The target is a GNAT family N-acetyltransferase from Bacteroidaceae.

Target sequence: MTEEALRTIDTLIIAFAANKPIGFMCIQDQKIEALFLAPGHIGKGIGKRLIRLAINRYKAFYIDVNEQNAQATDIYRHLGFEVFRRNETDSQGNPFPILHMQLKLHKGGR

Starting nanobody, numbered sequentially along its chain: QVQLVESGGGLVQPGGSLRLSCAASRSISRINEVGWYRQAPGKERESVASHIRYLPDYYADSVKGRFTISRDNAKNTVYLQMNSLKPEDTAVYYCTTQRNINFPKSWGQGTQVTVSS

In silico complex, binder last:
């Protein structure tokens, strides 16, 4: 990624509740590069709202997930993502398979 | 892969202080979460402190006001300053990092902290 090493993060989104930052998401090159929520705010639908915002307003159509994280993979499938590539190892060669997911393409106006 | 090595543990009297260090094998400047967990004998591992980029630091209620998490990106090191130590703080302390919620945490091998007279 030599050419991409010169790029800045395209979008940083911070989620607030009661005027406190409770989560963030980074998007670069149409890909959600980071998503974090504060411990007390996980499981309340905030992540799904952030991902939908990323798709609809920032055209973020790609995300990576560790294959062993089946719960996250299921959430992304529910949100319209599908696996399009699998690597046997992570980017550092560890035996943690990576699922590369992309938002499903419309076929016939769905 | 990020390898993490904790140091700074030891035996200390109640009311004392220790500073734990966690050396990372790679730059932590691109890592969005660093944290400390602890496990006392016969108990489950629990989160003690977390620093998530752009968010306020998290502390377990039992350590608020006494412990402070920090990091030094230039030294690739995460710290836990532990003040006013109590016997119930006795545990093995583990450093963690996480690049992204969709990927597993990296864990150190742990350092023992013992608070006893």
């Amino acid at each position: 990624m030599t050419e991409e090493a010169l790029r800045t993060i395209d979008t940083l989104i911070i989620a607030f509740a009661a005027n406190k930052p409770i989560g963030f998401m980074c998007i670069q090159d149409q890909k959600i590069e980071a998503l974090f929520l504060a411990p007390g705010h996980i499981g309340k639908g905030i992540g799904k709202r952030l991902i939908r915002l990323a798709i609809n307003r920032y055209k973020a159509f790609y995300i990576d997930v560790n294959e062993q994280n089946a719960q996250a993979t299921d959430i992304y499938r529910h949100l319209g993502f599908e696996v399009f590539r699998r690597n046997e190892t992570d980017s550092q060669g560890n035996p943690f398979p990576i699922l590369h997911m992309q938002l499903k393409l419309h076929k016939g106006g769905r | 892969q990020v390898q993490l090595v904790e140091s700074g543990g030891g035996l200390v009297q109640p009311g004392g202080s220790l500073r734990l260090s966690c050396a990372a094998s790679r730059s932590i400047s691109r890592i969005n979460e660093v944290g400390w967990y602890r496990q006392a004998p016969g108990k489950e591992r629990e989160s003690v402190a977390s620093h998530i980029r752009y968010l306020p630091d998290y502390y377990a209620d039992s350590v608020k006001g006494r412990f402070t998490i920090s990091r030094d990106n230039a030294k690739n090191t995460v710290y836990l300053q532990m003040n006013s130590l109590k016997p119930e703080d006795t545990a093995v302390y583990y450093c963690t990092t996480q690049r992204n919620i969709n990927f597993p945490k990296s864990w150190g091998q742990g350092t023992q902290v013992t608070v006893s007279s």

Every structure and binding effect here comes from computation, with none measured experimentally.

Would glutamine in place of the binder's Leu55, tyrosine in place of Pro56 and threonine in place of Asn102 hurt binding?

Yes, they are predicted to hurt badly, so the starting design remains the parent for the next variant. In CDR2, Leu55 rests against the target's Pro21, Ile22, Gly23 and Ala38, and Pro56 also meets Pro21. In CDR3, Asn102 hydrogen-bonds to target Tyr76 and the backbones of Asp64 and Asn66. With both loops altered, the variant has no reliable placement, and no single substitution can be blamed.

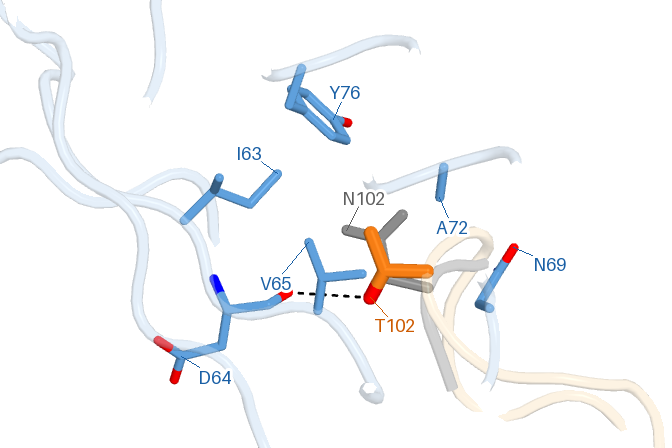
Threonine (orange) in place of binder Asn102 (gray), with target residues in blue, including Asp64, Val65 and Tyr76. Each close-up shows one of several predicted models, with close polar atoms joined by dashes; the text goes by what most predictions agree on, which may be fewer bonds.

Can you tell me whether isoleucine in place of Arg26, with arginine in place of Tyr54, improves or worsens binding?

It worsens predicted binding greatly. Binder Arg26 only grazes target Gln92, whereas Tyr54 lies against the target's Leu12 and Phe24. A charged group probably suits that nonpolar patch poorly, though there is no dependable bound structure to confirm it.

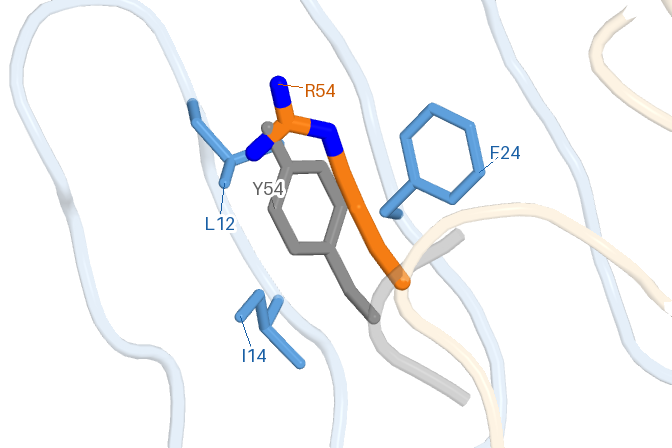
Arginine in place of binder Tyr54, beside target Leu12, Ile14 and Phe24.

So if I introduce lysine in place of Tyr54, glutamine in place of Asn100 and tryptophan in place of Phe103, does binding go down?

Yes, it is expected to drop sharply. In the parent, Asn100 hydrogen-bonds to the backbone of target Glu33, and Phe103 sits against target Asp64, Asn66 and Ile98. Larger side chains may crowd these sites, while lysine again brings charge to a nonpolar patch. How this variant would sit remains unresolved.

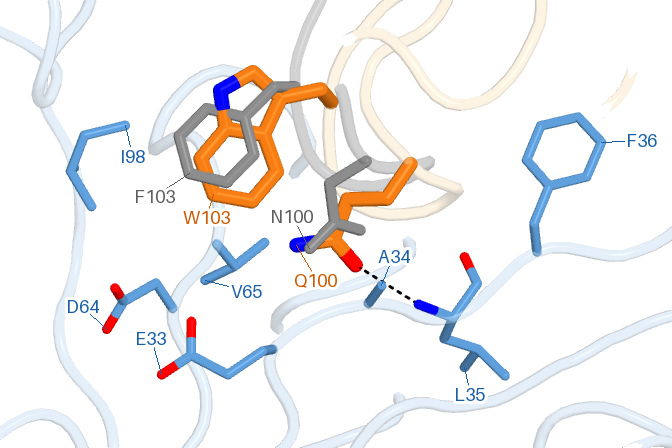
Tryptophan in place of binder Phe103 and glutamine in place of Asn100, near target Glu33, Asp64 and Ile98.

For the variant with isoleucine in place of Asn100 and valine in place of Asn102, which way does binding move?

Steeply downward in the prediction, with no convincing complex. Both binder asparagines form hydrogen bonds with the target, and their branched hydrocarbon replacements offer no side-chain donor or acceptor. This suggests that at least one of these positions benefits from a polar group.

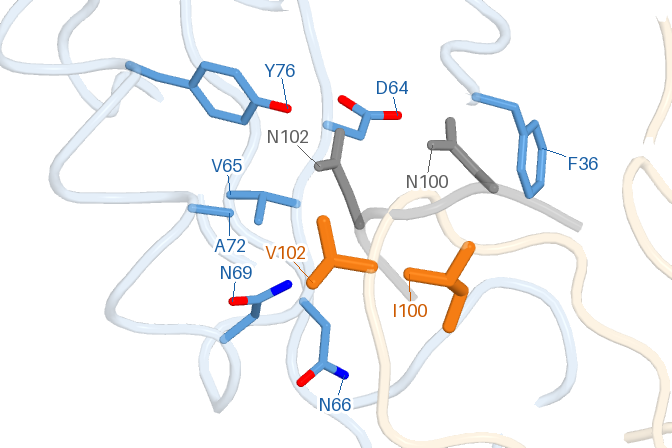
Valine in place of binder Asn102 and isoleucine in place of Asn100, overlaid on the parent's pose near target Phe36, Asn66 and Tyr76.

How would you rate phenylalanine in place of Asn32, tryptophan in place of Tyr54 and isoleucine in place of Leu55: helps, hurts or neutral?

The set is predicted to hurt severely. Binder Asn32 touches target Phe24 and Phe36, and Tyr54 shares Phe24. Enlarging both could overfill that space, while isoleucine moves the branch at 55 closer to the backbone. These are guesses, since the variant's position is uncertain.

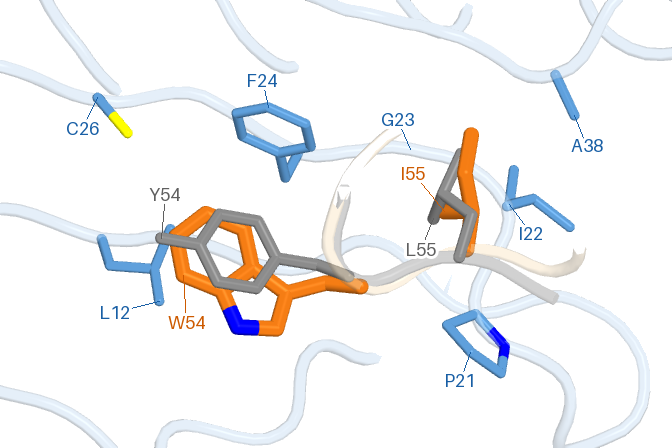
Isoleucine in place of binder Leu55 and tryptophan in place of Tyr54, near target Leu12, Pro21 and Phe24.

Tighter or looser binding with methionine in place of Ile101 and leucine in place of Phe103?

Much tighter, as modelled, and this variant becomes the parent. Binder Ile101 met only target Leu35. Met101 also reaches Phe36, Leu37 and Ile42, and forms a backbone hydrogen bond with Leu35. Its long, flexible side chain plausibly follows this hydrophobic surface better.

Binder Leu103 keeps target Asp64 and Ile98 and trades Asn66 for Val65. Next to it, Asn102 gains contact with target Ala72 but loses its bond to Asp64 and its packing against Val65 and Tyr76. Binder Tyr54 picks up target Ile14, and Asn100 meets target Ala34. Methionine shows the clearer gain, but the credit belongs to the pair.

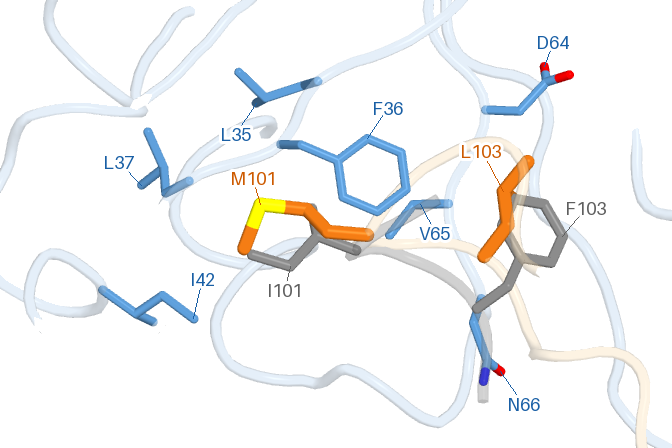
Methionine in place of binder Ile101 and leucine in place of Phe103, with target Leu35, Leu37, Ile42 and Val65.

Would tyrosine in place of Leu55, leucine in place of Tyr58 and asparagine in place of Leu103 hurt how this binder sticks?

Yes, a large loss is predicted, and no clear binding arrangement emerges. Asparagine puts a polar amide where binder Leu103 meets target Val65 and Ile98, and the Tyr58 ring that touches target Pro39 is gone. Tyrosine at 55 adds a hydroxyl that may be costly to bury. Any of these could contribute.

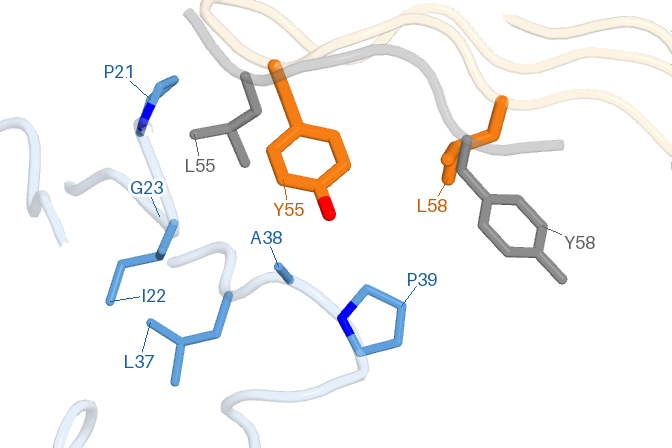
Tyrosine in place of binder Leu55 and leucine in place of Tyr58, near target Pro21, Ala38 and Pro39.

Does leucine in place of Gln98, with valine in place of Arg99, improve or worsen binding?

It worsens computed binding. Binder Leu98 touches target Phe36 as glutamine did, and Val99, like the arginine, only brushes the surface. Binder Asn102 shifts its packing from target Ala72 to Tyr76. These small differences do not explain the decline.

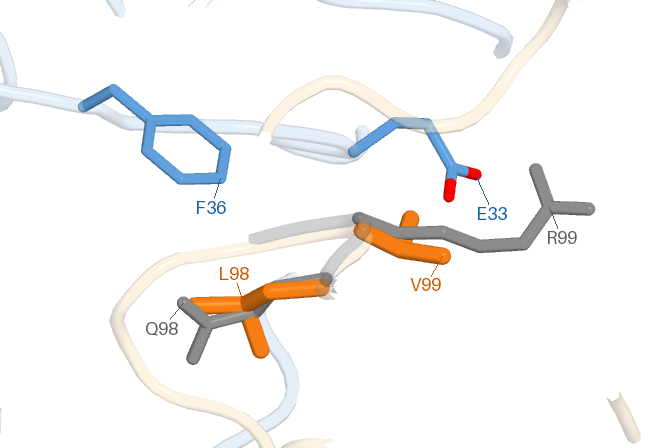
Valine in place of binder Arg99 and leucine in place of Gln98, beside target Glu33 and Phe36.

If I put tyrosine in place of Arg30, tyrosine in place of Asn100 and valine in place of Met101, does binding go down?

Yes, predicted binding falls a long way, leaving no trustworthy complex to inspect. Valine is probably too short to reach target Leu37 and Ile42 as Met101 does, and a ring at binder position 100 may crowd target Ala34. Arg30 has no stable target contact in this parent.

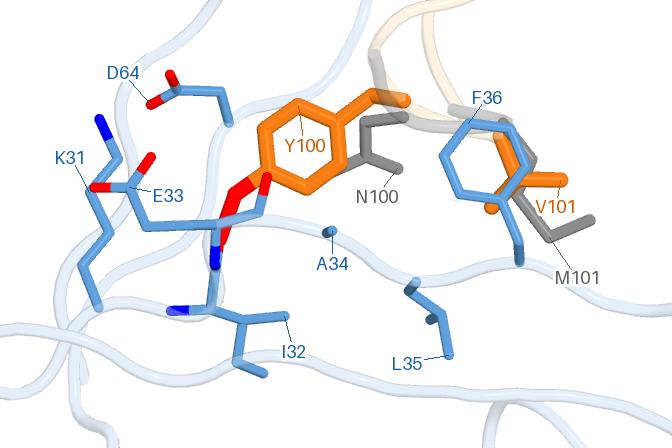
Valine in place of binder Met101 and tyrosine in place of Asn100, near target Ala34, Leu35 and Phe36.

In which direction does binding change with lysine in place of Tyr54, serine in place of Leu55 and glycine in place of Ser106?

Downward: modelled binding deteriorates greatly, and the variant cannot be placed with confidence. Binder Ser106 merely skims target Gln92, so CDR2 is the likelier cause. Its Tyr54 and Leu55 cover a surface that includes target Leu12, Ile14, Pro21 and Phe24, which charged or small polar side chains should match poorly.

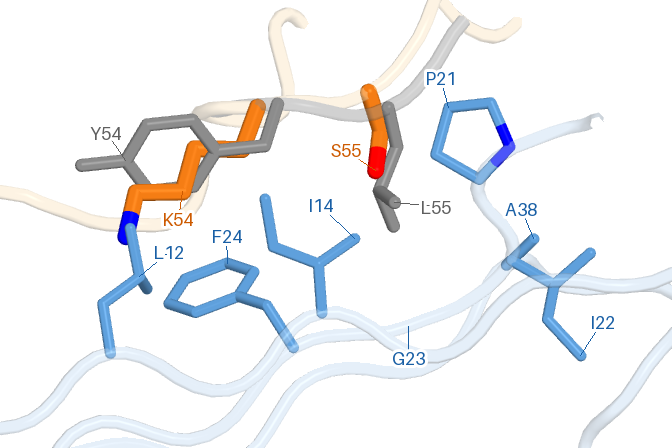
Serine in place of binder Leu55 and lysine in place of Tyr54, overlaid on the parent's pose near target Ile14, Pro21 and Phe24.

Helpful, harmful or neutral: asparagine in place of Arg30, aspartate in place of Asn32 and phenylalanine in place of Tyr54?

Very harmful, by prediction. Binder Asp32 still meets target Phe24 and Phe36, but now holds a negative charge against their rings, a plausible penalty. Phe54 keeps target Leu12 and Phe24 but loses Ile14, and binder Leu55 slips off target Ala38. Position 30 still makes no lasting contact. The individual effects cannot be separated.

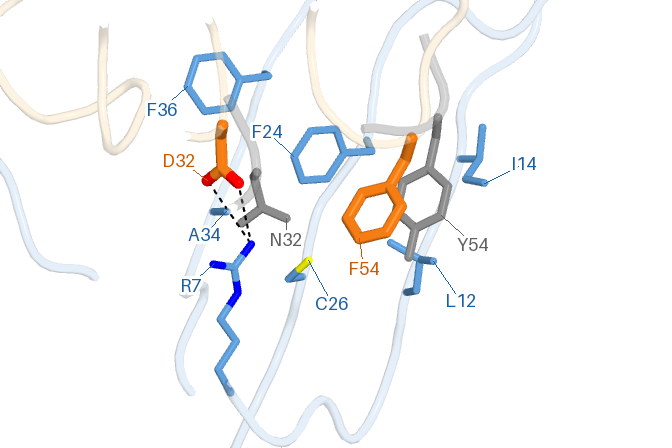
Phenylalanine in place of binder Tyr54 and aspartate in place of Asn32, with target Leu12, Phe24 and Phe36.

Tighter or looser with asparagine in place of Leu55, proline in place of Arg99 and leucine in place of Ser106?

Far looser, as computed. Binder Asn55 hydrogen-bonds to the backbone of target Gly23 but gives up Pro21, Ile22 and Ala38. The new bond seems a poor exchange for that nonpolar coverage. Binder positions 99 and 106 contribute little contact before or after, although proline could also constrain CDR3 unfavorably.

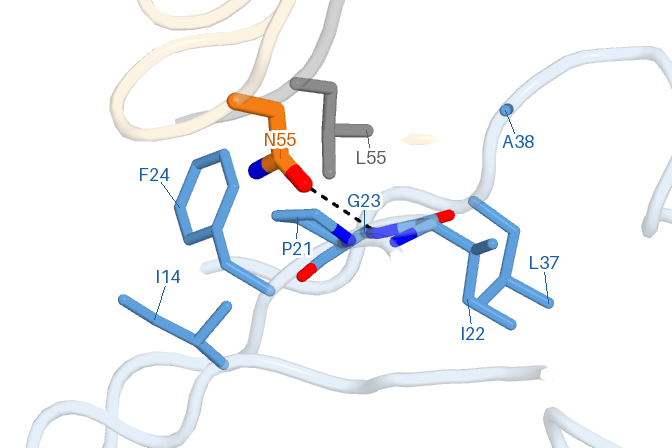
Asparagine in place of binder Leu55, among target Pro21, Ile22, Gly23 and Ala38.

Would glycine in place of Tyr54, lysine in place of Arg99 and proline in place of Asn100 weaken the binder's hold?

Yes, it is expected to weaken greatly, with no settled bound position. Glycine removes the ring that covers target Leu12, Ile14 and Phe24. Proline restricts the binder's backbone beside target Ala34 and removes a backbone hydrogen-bond donor. Either looks more disruptive than lysine, which preserves the charge at 99.

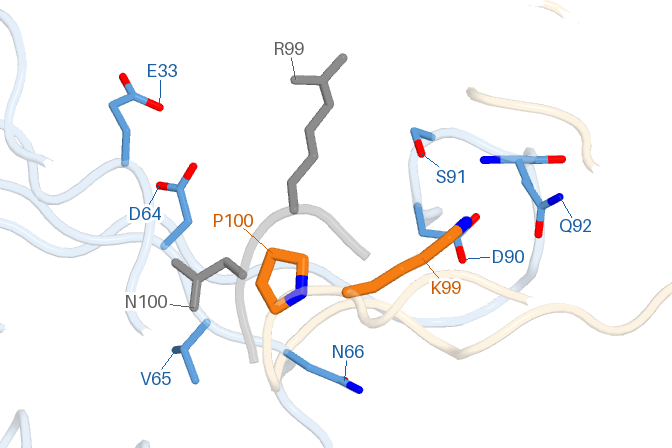
Proline in place of binder Asn100 and lysine in place of Arg99, overlaid on the parent's pose with target Glu33, Asp64 and Gln92.

Can you tell me whether binding improves or worsens with serine in place of Tyr54, methionine in place of Gln98 and glutamate in place of Pro104?

It is predicted to worsen drastically, and the new contacts are too uncertain to read. Binder Pro104 nestles against target Asn66, Phe96 and Ile98, where a flexible, charged glutamate seems ill suited. The variant also loses the ring at 54 and changes a neighbor of target Phe36, so the cause may be shared.

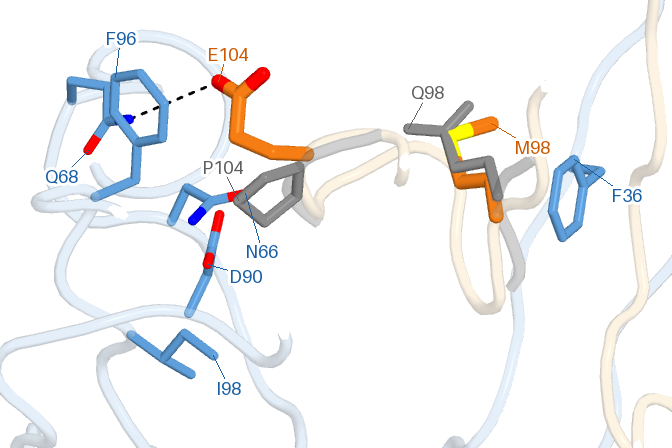
Glutamate in place of binder Pro104 and methionine in place of Gln98, near target Phe36, Asn66 and Phe96.

So if I introduce threonine in place of Asp57, isoleucine in place of Met101 and phenylalanine in place of Leu103, does binding drop?

Yes, modelled binding drops steeply. This restores the original CDR3, and Ile101 again touches only target Leu35, without the backbone hydrogen bond. A new salt bridge from binder Arg99 to target Glu33 and the return of Asn102's bond to target Asp64 do not compensate. Binder position 57 has no steady contact either way, which points to the reversals at 101 and 103.

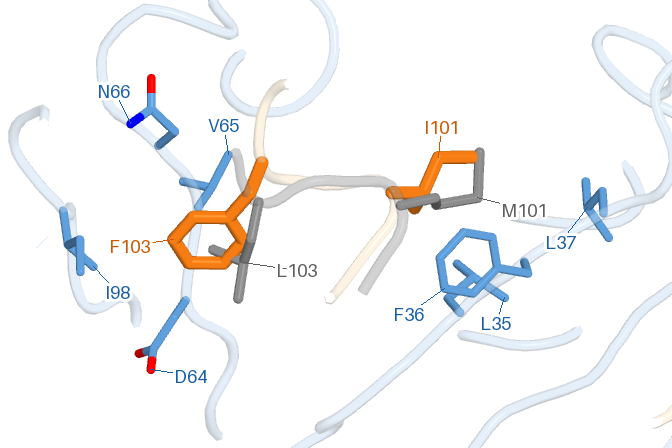
Isoleucine in place of binder Met101 and phenylalanine in place of Leu103, with target Leu35, Val65 and Ile98.

For the variant with phenylalanine in place of Tyr54, phenylalanine in place of Leu55 and serine in place of Asn100, which way does binding go?

Upward: predicted binding improves, and this becomes the parent. Binder Phe55 keeps leucine's contacts and adds target Phe24, Phe36 and Leu37, while Phe54 adds target Pro21. Ser100 stays against target Ala34 and hydrogen-bonds to the Leu35 backbone. Binder Arg99 bonds to the backbone of target Glu33, though it also nears the like-charged Lys31. Binder Tyr58 and Gln98 lose their packing against target Pro39 and Phe36, respectively.

Broader nonpolar coverage and the new hydrogen bonds may all contribute. Phe54 also appeared in the unfavorable variant containing Asp32, so that loss probably owed more to the substitutions accompanying it.

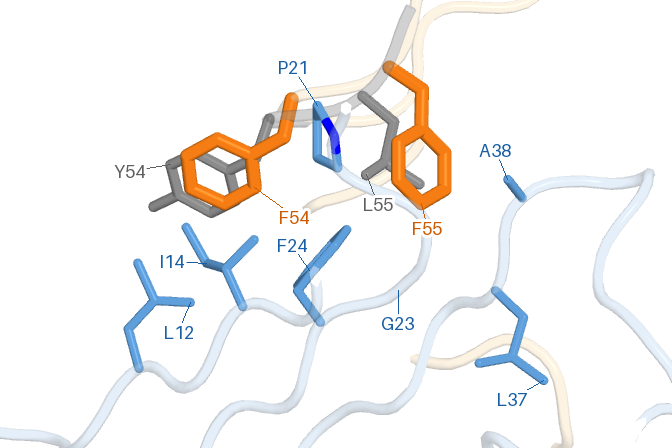
Phenylalanines in place of binder Leu55 and Tyr54, with target Ile14, Pro21, Phe24 and Leu37.

How do isoleucine in place of Ser29, threonine in place of Asp57 and arginine in place of Gln98 rate: helpful, harmful or neutral?

Helpful, according to the prediction, and all three are kept. Binder positions 29 and 57 make no stable target contact, and Arg98, like the glutamine, only grazes target Phe36. Binder Asn102 regains target Val65, while Gln1 and Pro104 lose target Ser91 and Asp90, respectively. The contacts leave this improvement unexplained.

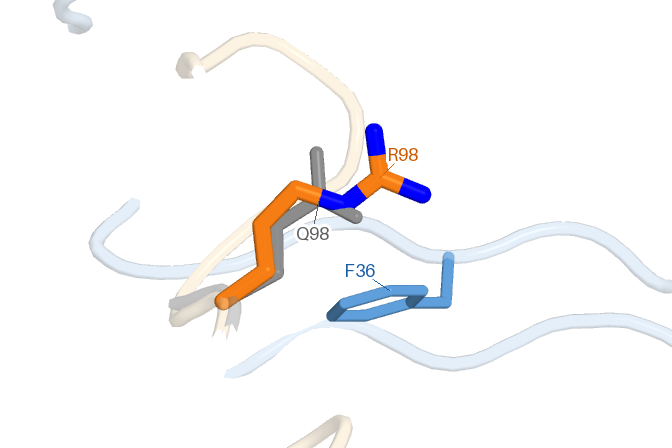
Arginine in place of binder Gln98, beside target Phe36.

This last variant is the best overall, with far better predicted binding than the start: QVQLVESGGGLVQPGGSLRLSCAASRSIIRINEVGWYRQAPGKERESVASHIRFFPTYYADSVKGRFTISRDNAKNTVYLQMNSLKPEDTAVYYCTTRRSMNLPKSWGQGTQVTVSS

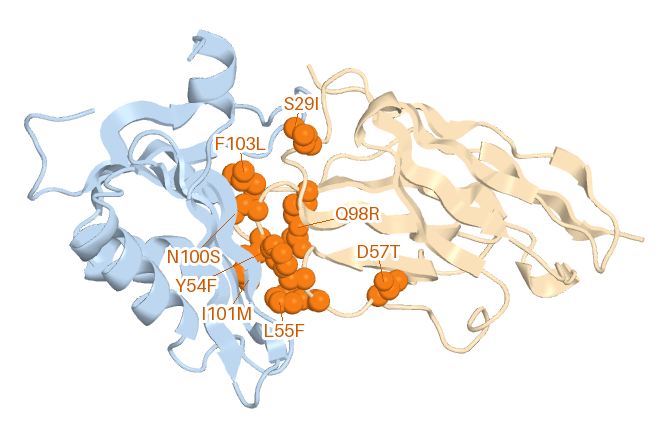
The whole final complex, with the target pale blue, the binder pale orange and side chains that differ from the start as orange spheres.

What does this target want from a binder?

In CDR2, the predictions favor nonpolar rings. Binder Phe54 covers target Leu12, Ile14, Pro21 and Phe24, while Phe55 spans the target stretches from Pro21 to Phe24 and Phe36 to Ala38. Nearby, the binder's uncharged Asn32 and Ile52 meet target Phe24 and Phe36.

In CDR3, they favor alternating polar and hydrophobic side chains. Small, polar Ser100 bonds to the backbone of target Leu35, and flexible Met101 reaches target Leu37 and Ile42. Asn102 bonds to target Tyr76 and the Asn66 backbone, while Leu103 and Pro104 together cover target Val65, Phe96 and Ile98. In the final model, binder Arg30 and Arg99 add salt bridges to target Asp10 and Glu33, respectively.

The predictions disfavor charged or tiny residues at binder position 54, polar groups at 55, charge or bulk at 32, large side chains or proline at 100, and beta-branched residues at 101 or 102. Every substitution came with others, so these preferences are inferred from combinations.